# Nanobody mutations against a peptidase M15A domain

The target is a peptidase M15A C-terminal domain-containing protein from Betaproteobacteria.

Target sequence: MNTSPQLSPHFSLREFTASQTAALYNIDNSLPVNMLENAAYTCEQLEKVRAILGNNPLIITSGWRNPALNKAVGGSASSDHATARAVDIRCPKFGTARTIARTLAASNIEFDQLILESPTLPSAWVHIGFRKGANRRQVLTKFAGNKTYFAGIK

Starting nanobody, numbered sequentially along the chain: EVQLVESGGGLVQAGGFLRLSCELRGSTLGNAYMAWFRQAPGKEREFVAGMDEGTRYAEFVKGRFTISRDNAKSTVYLQMSSLKPEDTAIYFCARENTDPNLSPGAPLFYWGRGTQVTVSS

The two are predicted to dock like this:
Amino acid sequence: MNTSPQLSPHFSLREFTASQTAALYNIDNSLPVNMLENAAYTCEQLEKVRAILGNNPLIITSGWRNPALNKAVGGSASSDHATARAVDIRCPKFGTARTIARTLAASNIEFDQLILESPTLPSAWVHIGFRKGANRRQVLTKFAGNKTYFAGIK
Amino acid sequence: EVQLVESGGGLVQAGGFLRLSCELRGSTLGNAYMAWFRQAPGKEREFVAGMDEGTRYAEFVKGRFTISRDNAKSTVYLQMSSLKPEDTAIYFCARENTDPNLSPGAPLFYWGRGTQVTVSS
């Protein structure tokens, strides 16, 4: 059994906080106690995402980011990753980032933002964030090297 | 106006089969993502099958359903076999809104009204 605590049936604290950038720069990206409620809620929503995507394993490429890590990856100061309310995911057994984004946008799952990131690259991913009681269901596309967020799934 | 009309639902015994149809009016299928979702009473709407350049299925399908399309008839199908009581639901067809000038308030998907599938034991 994995020794990391579970935040939800399929998602562990380790995978929500793991970061290659944190390891490279010796950043302690441990989840503080005051973020635990947000992390648990986010992972609870990820269980719904997982089910919508056919119960295929989700790969969390980025979840919680403490301030040092968020700066190191070039994240916005207002990033929902910095409050444990967002994750970057892939699900290769289900499909591409574009197909994932299309499927989630068609579902009735409540989310704040759903962003298709870098869809022209093999490294494309989906960013999904949750703001309990304040979700916008905003669907956007962001291309690598472009500052503009486009409405919808491009 | 884009309109989706589902048909082919009904009552069937467990182990039976149905073919659902979703006719698109007011546009062509084109390259649009087409999907089937279902909703049982008291449950959230859940993904069943989707189609763009390839096909995708929810894990619970386990090879029992096949999504397909006929572009000449502007129709998407869900061929259902080995039906189980837990497949009982309203089945909805969805088509991606492919408007290149999509405004923030416009729908991302067009939906049909659904067709009831009831599987008795």

Every structure and binding outcome described here was computed, and none was measured.

## L102F

The first candidate replaced Leu102 in the nanobody's CDR3 with phenylalanine and was predicted to bind worse than the starting design. The mutation exchanged a branched aliphatic side chain for a larger, flat aromatic one. Neither version could be placed reliably on the target, so there were no dependable contacts to explain the difference. The starting design was kept.

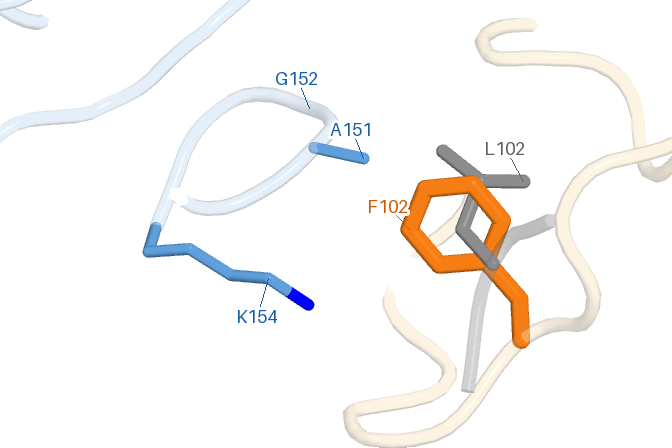
L102F is shown near target Ala151, Gly152 and Lys154, with the old side chain in gray, the new one in orange and the target's residues in blue. Here and below, any dashes link polar atoms that lie close in one sampled model; the text follows the consensus of the predictions, so the two can differ.

## P100I/F109M

Changing two CDR3 residues together, Pro100 to isoleucine and Phe109 to methionine, gave a predicted loss against the starting design. Removing a proline frees the backbone, while methionine offers a flexible chain in place of a rigid ring. The binding mode remained uncertain, and the loss could not be assigned to either mutation. Both were dropped.

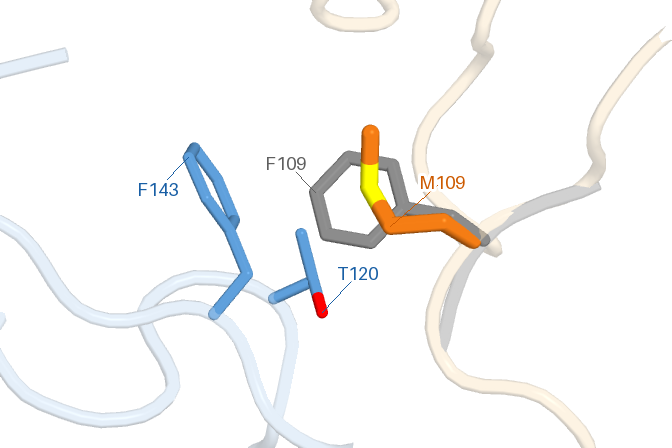
F109M is shown with target Thr120 and Phe143, with the earlier binder superimposed on the candidate's pose.

## E96D/F109Y

The pair E96D/F109Y, also in CDR3, was computed to be unfavorable. It shortened the nanobody's acidic side chain at position 96 by one methylene and added a hydroxyl to the ring at 109. With no trustworthy placement before or after, the models offered no structural reason for the result. The starting sequence remained the best design so far.

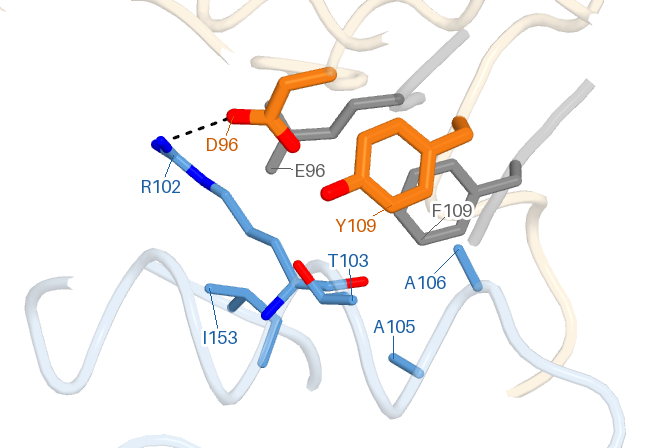
F109Y and E96D are shown with target Arg102, Thr103, Ala105, Ala106 and Ile153.

## Y33F/R56S

This candidate combined Y33F in CDR1 with R56S in CDR2 and was predicted to bind better than the starting design. A well-defined complex emerged where there had been none. The nanobody's Phe33 lay against Arg102 in a target helix, and its Ser56 rested against Phe94 in a target loop.

An aromatic ring suits an arginine neighbor because it can lie along the aliphatic stem or the flat guanidinium group. Serine, meanwhile, needs little room and removed a positive charge from a surface facing the target's Arg102. Either mutation could have helped, and this comparison did not separate them. Both were carried forward.

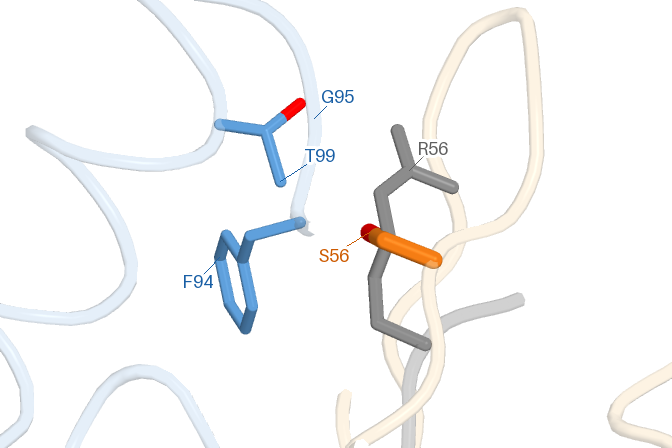
R56S is shown beside target Phe94, Gly95 and Thr99.

## A58G

Replacing Ala58 in CDR2 with glycine produced a large predicted gain over the best design so far. The residue itself only grazed the target's loop residue Gly54, both before and after the mutation.

The contacts changed elsewhere. The neighboring nanobody residue Glu59 gave up a backbone-to-backbone hydrogen bond with target Gly54 and came to rest against target Asn55. In the nanobody framework, Arg45 gained contact with target Asn108. Glycine has no side chain and allows backbone angles that alanine disfavors, so it may have let the nanobody settle into a better fit. A58G joined Y33F/R56S in the best design so far.

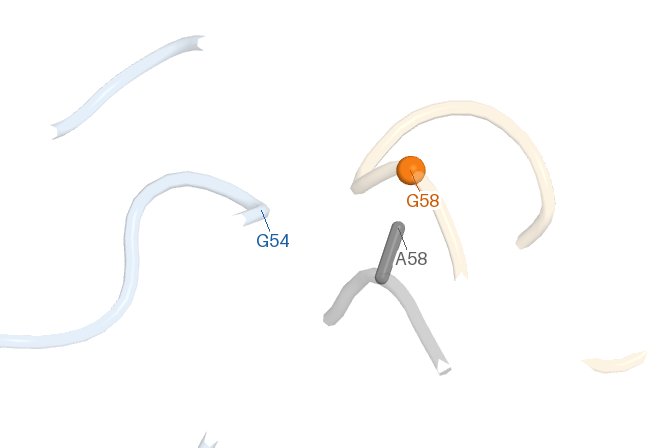
A58G is shown next to target Gly54.

## E96D

Made alone in the Y33F/R56S/A58G design, the CDR3 mutation E96D was expected to reduce affinity sharply. The nanobody's Glu96 had both lain against target Arg102 and formed a salt bridge with it. Asp96 preserved the salt bridge but lost the packing. Framework contacts disappeared as well, between nanobody Phe37 and target Ser107 and between nanobody Arg45 and target Asn108.

A plausible reading is that the shorter side chain could reach the arginine only if the nanobody shifted, at a cost to the rest of the interface. Conserving the charge was not enough, and Glu96 was retained.

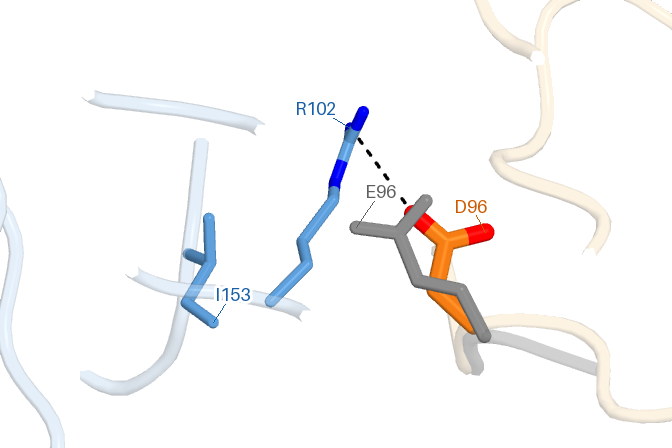
E96D is shown with target Arg102 and Ile153.

## E53P

A proline in place of Glu53 in CDR2 was computed to be unfavorable relative to the best design so far. Neither residue made a persistent contact with the target, so the contacts did not account for the loss. Proline may have constrained the loop beside the nanobody's Asp52, or the negative charge may have been useful at a distance from target Arg102. The mutation was not kept.

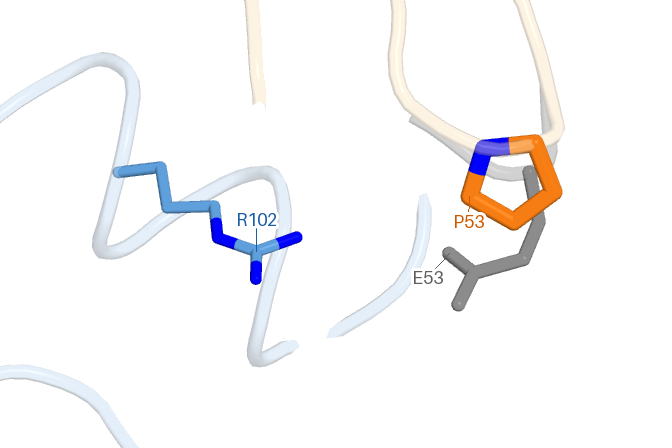
E53P is shown with target Arg102.

## F109A

Trimming Phe109 in CDR3 to alanine led to a large predicted loss. In the best design so far, this ring covered Arg102, Ala105 and Ala106 on the target helix. With alanine, the nanobody no longer had a reliable position on the target.

Alanines on a helix leave a low, nonpolar surface that a broad ring can cover closely. A methyl group could hardly span that surface and the adjacent arginine, which suggested that Phe109 served as an anchor. It stayed in place.

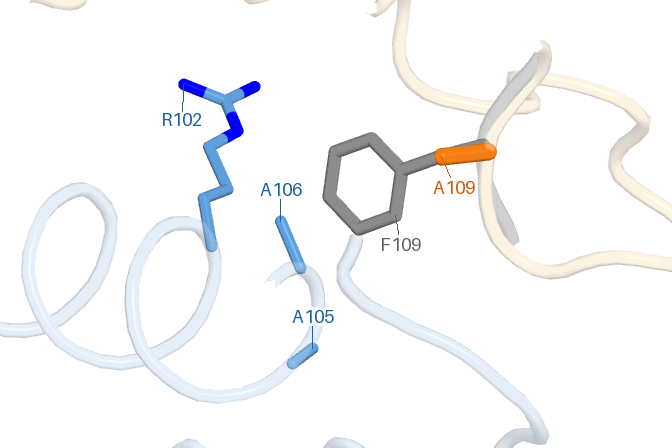
F109A is shown with target Arg102, Ala105 and Ala106, with the candidate superimposed on the earlier design's pose.

## F33E

With glutamate replacing Phe33 in CDR1, the candidate was predicted to bind much worse than the best design so far. The phenyl ring had rested against target Arg102, whereas the glutamate version yielded no dependable complex.

An acid beside an arginine can look attractive, but this arginine already had a salt-bridge partner in the nanobody's Glu96. The mutation probably removed useful aromatic surface and put a charge where it was costly to bury. F33E was discarded.

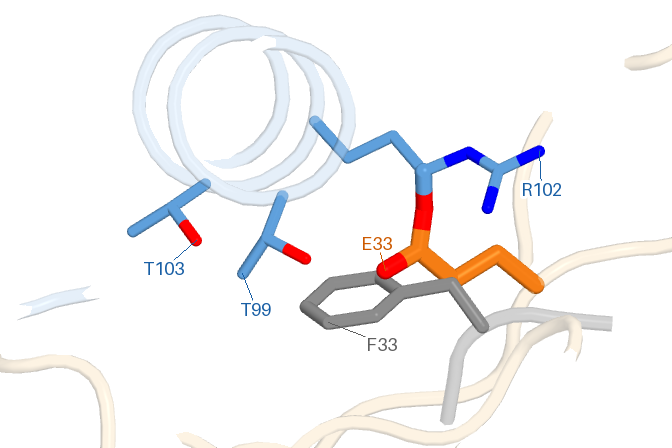
F33E is shown with target Thr99, Arg102 and Thr103.

## F33W

Tryptophan at the same CDR1 position was expected to enhance affinity greatly. Where Phe33 had touched only target Arg102, Trp33 kept that contact and extended along the helix to Thr103 and Ala106. The nanobody's Glu96 no longer packed against Arg102, although their salt bridge survived.

The larger indole ring apparently covered helix surface beyond the reach of a phenyl group, including the methyl-bearing threonine and alanine. Together with the glutamate result, this pointed to a site that favors broad aromatic contact. The best design so far now carried Trp33, Ser56 and Gly58.

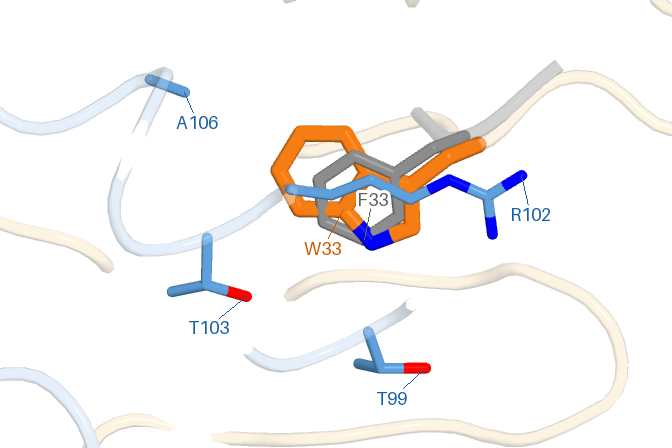
F33W is shown with target Thr99, Arg102, Thr103 and Ala106.

## W33Y/T55P

Combining W33Y in CDR1 with T55P in CDR2 was computed to be strongly unfavorable. Tyr33 still lay against target Arg102 and formed a hydrogen bond to Thr103, but it lacked tryptophan's packing against Thr103 and Ala106. The nanobody's Thr55 had brushed target Phe94, while Pro55 made no lasting contact. Nanobody Glu59 also lost a hydrogen bond to target Asn55.

Reduced coverage of the helix would fit the earlier results at position 33, but proline could also have distorted CDR2, so their shares of the loss remained unknown. The new hydrogen bond did not rescue the pair, and neither mutation was kept.

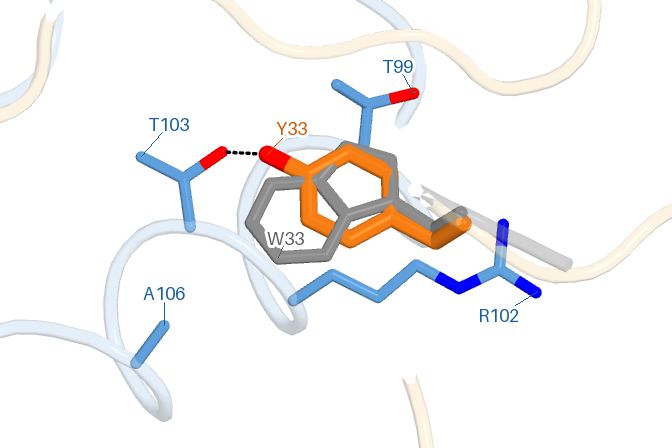
W33Y is shown with target Thr99, Arg102, Thr103 and Ala106.

## G58P/L108K

A large predicted loss followed when G58P in CDR2 was paired with L108K in CDR3. Beforehand, the nanobody's Gly58 had lightly touched target Gly54, and its Leu108 had sat against Val139 on a target strand. Afterward, the complex could not be modelled with confidence.

Proline restricted the backbone where glycine had been favorable, and lysine brought a charge to a hydrophobic contact. Either could have been disruptive, and the candidate did not distinguish them. Gly58 and Leu108 were retained.

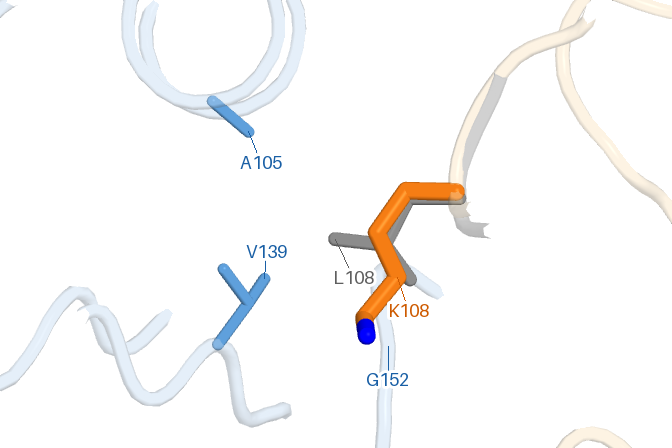
L108K is shown with target Ala105, Val139 and Gly152.

## L108A

The single CDR3 mutation L108A was expected to reduce affinity substantially. Leucine had reached target Val139, whereas alanine had no consistent contact with the target. Since alanine introduced no charge, the likely cause was the missing hydrophobic bulk. This position appeared to need a side chain long enough to meet the strand beside the helix, and Leu108 stayed.

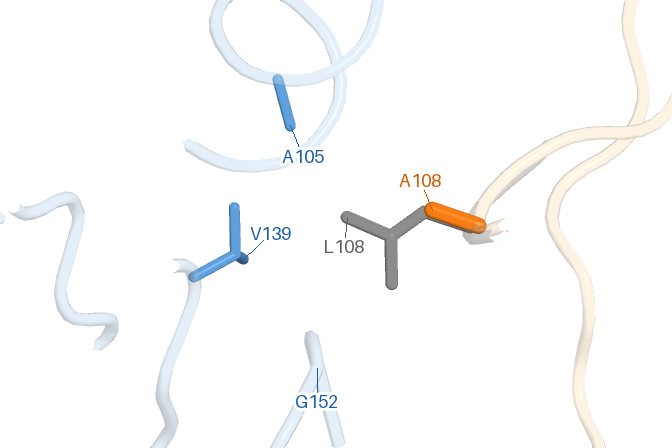
L108A is shown with target Ala105, Val139 and Gly152.

## F109L

Leucine in place of Phe109 in CDR3 was predicted to bind far worse than the best design so far. The ring had covered target Arg102, Ala105 and Ala106, and without it the binding mode again became uncertain.

Leucine preserved the hydrophobic character and much of the bulk, yet it too brought a large loss, as alanine had. The site therefore seemed to favor the flat shape of an aromatic ring, perhaps also for its interaction with the arginine. Phe109 was kept.

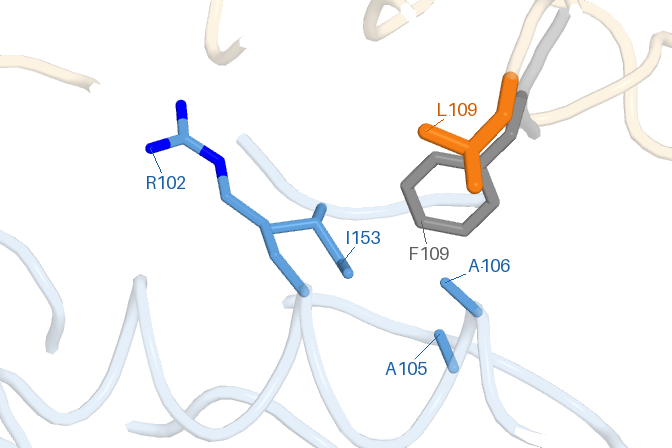
F109L is shown with target Arg102, Ala105, Ala106 and Ile153.

## S56R

Restoring the original arginine at CDR2 position 56 gave a predicted loss against the best design so far. Ser56 had simply rested against target Phe94. Arg56 kept that contact, added a hydrogen bond to the Phe94 backbone and reached target Gly95. Across the interface, however, the nanobody's Arg45 lost a hydrogen bond to target Asn108.

Richer local contacts thus did not improve the prediction. The long, charged side chain may have nudged the nanobody out of position or been unfavorable near target Arg102. The reversal supported serine in this background, without settling its share of the earlier Y33F/R56S gain. Ser56 was retained.

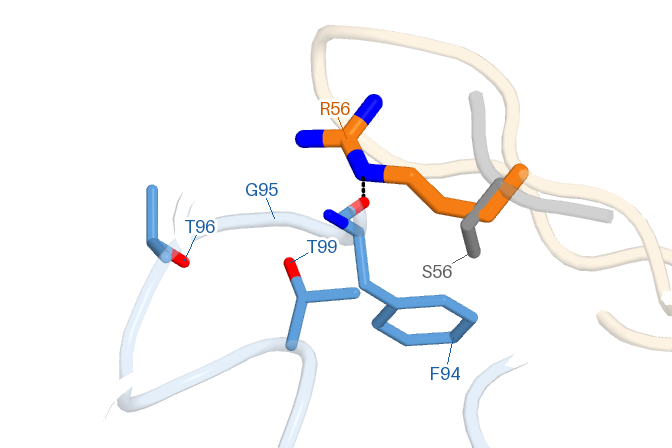
S56R is shown with target Phe94, Gly95, Thr96 and Thr99.

## The resulting design

The best design overall was the F33W candidate, which differed from the start by Y33W/R56S/A58G. It was predicted to bind far better than the starting nanobody, and its interface was modelled with confidence.

Final sequence: EVQLVESGGGLVQAGGFLRLSCELRGSTLGNAWMAWFRQAPGKEREFVAGMDEGTSYGEFVKGRFTISRDNAKSTVYLQMSSLKPEDTAIYFCARENTDPNLSPGAPLFYWGRGTQVTVSS

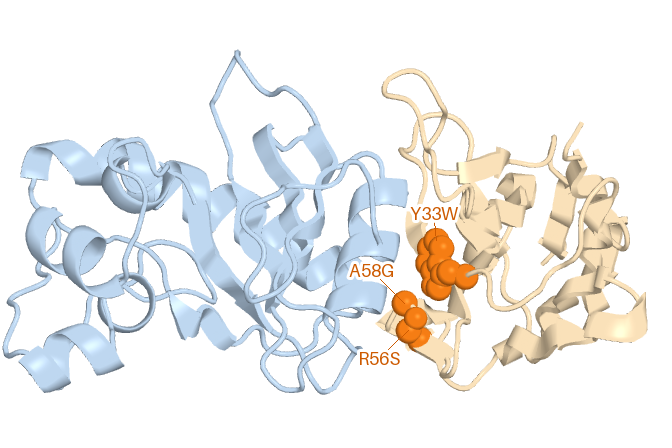
The whole final complex is shown with the target in pale blue, the nanobody in pale orange and the side chains that differ from the start as orange spheres.

## What the predictions favor against this target

The modelled interface centered on the target helix bearing Thr99, Arg102, Thr103, Ala105 and Ala106. The predictions favored covering it with aromatic rings, using tryptophan at nanobody position 33 and phenylalanine at 109. Target Arg102 also formed salt bridges with the nanobody's Asp52 and Glu96, and glutamate was preferred to aspartate at 96.

Around the helix, the predictions favored leucine at nanobody position 108 to reach target Val139, a small serine at 56 beside target Phe94, and glycine at 58 near target Gly54.

Other contacts were modelled but never tested by mutation. Nanobody Asp52 hydrogen-bonded to target Thr99, and Glu59 to target Asn55. In the framework, Phe37 met target Ala106 and Ser107, Phe47 met Phe94 and Thr103, and Trp111 met Ala106. Nanobody Arg45 hydrogen-bonded to target Asn108 and the Ala106 backbone.

The predictions argued against an acid at nanobody position 33, arginine at 56, and smaller side chains at 96, 108 or 109. Every candidate with a new proline in CDR2 also fared worse, although only E53P was tested alone. Close coverage of the helix, with the surrounding contacts preserved, appeared to matter more than an added local hydrogen bond.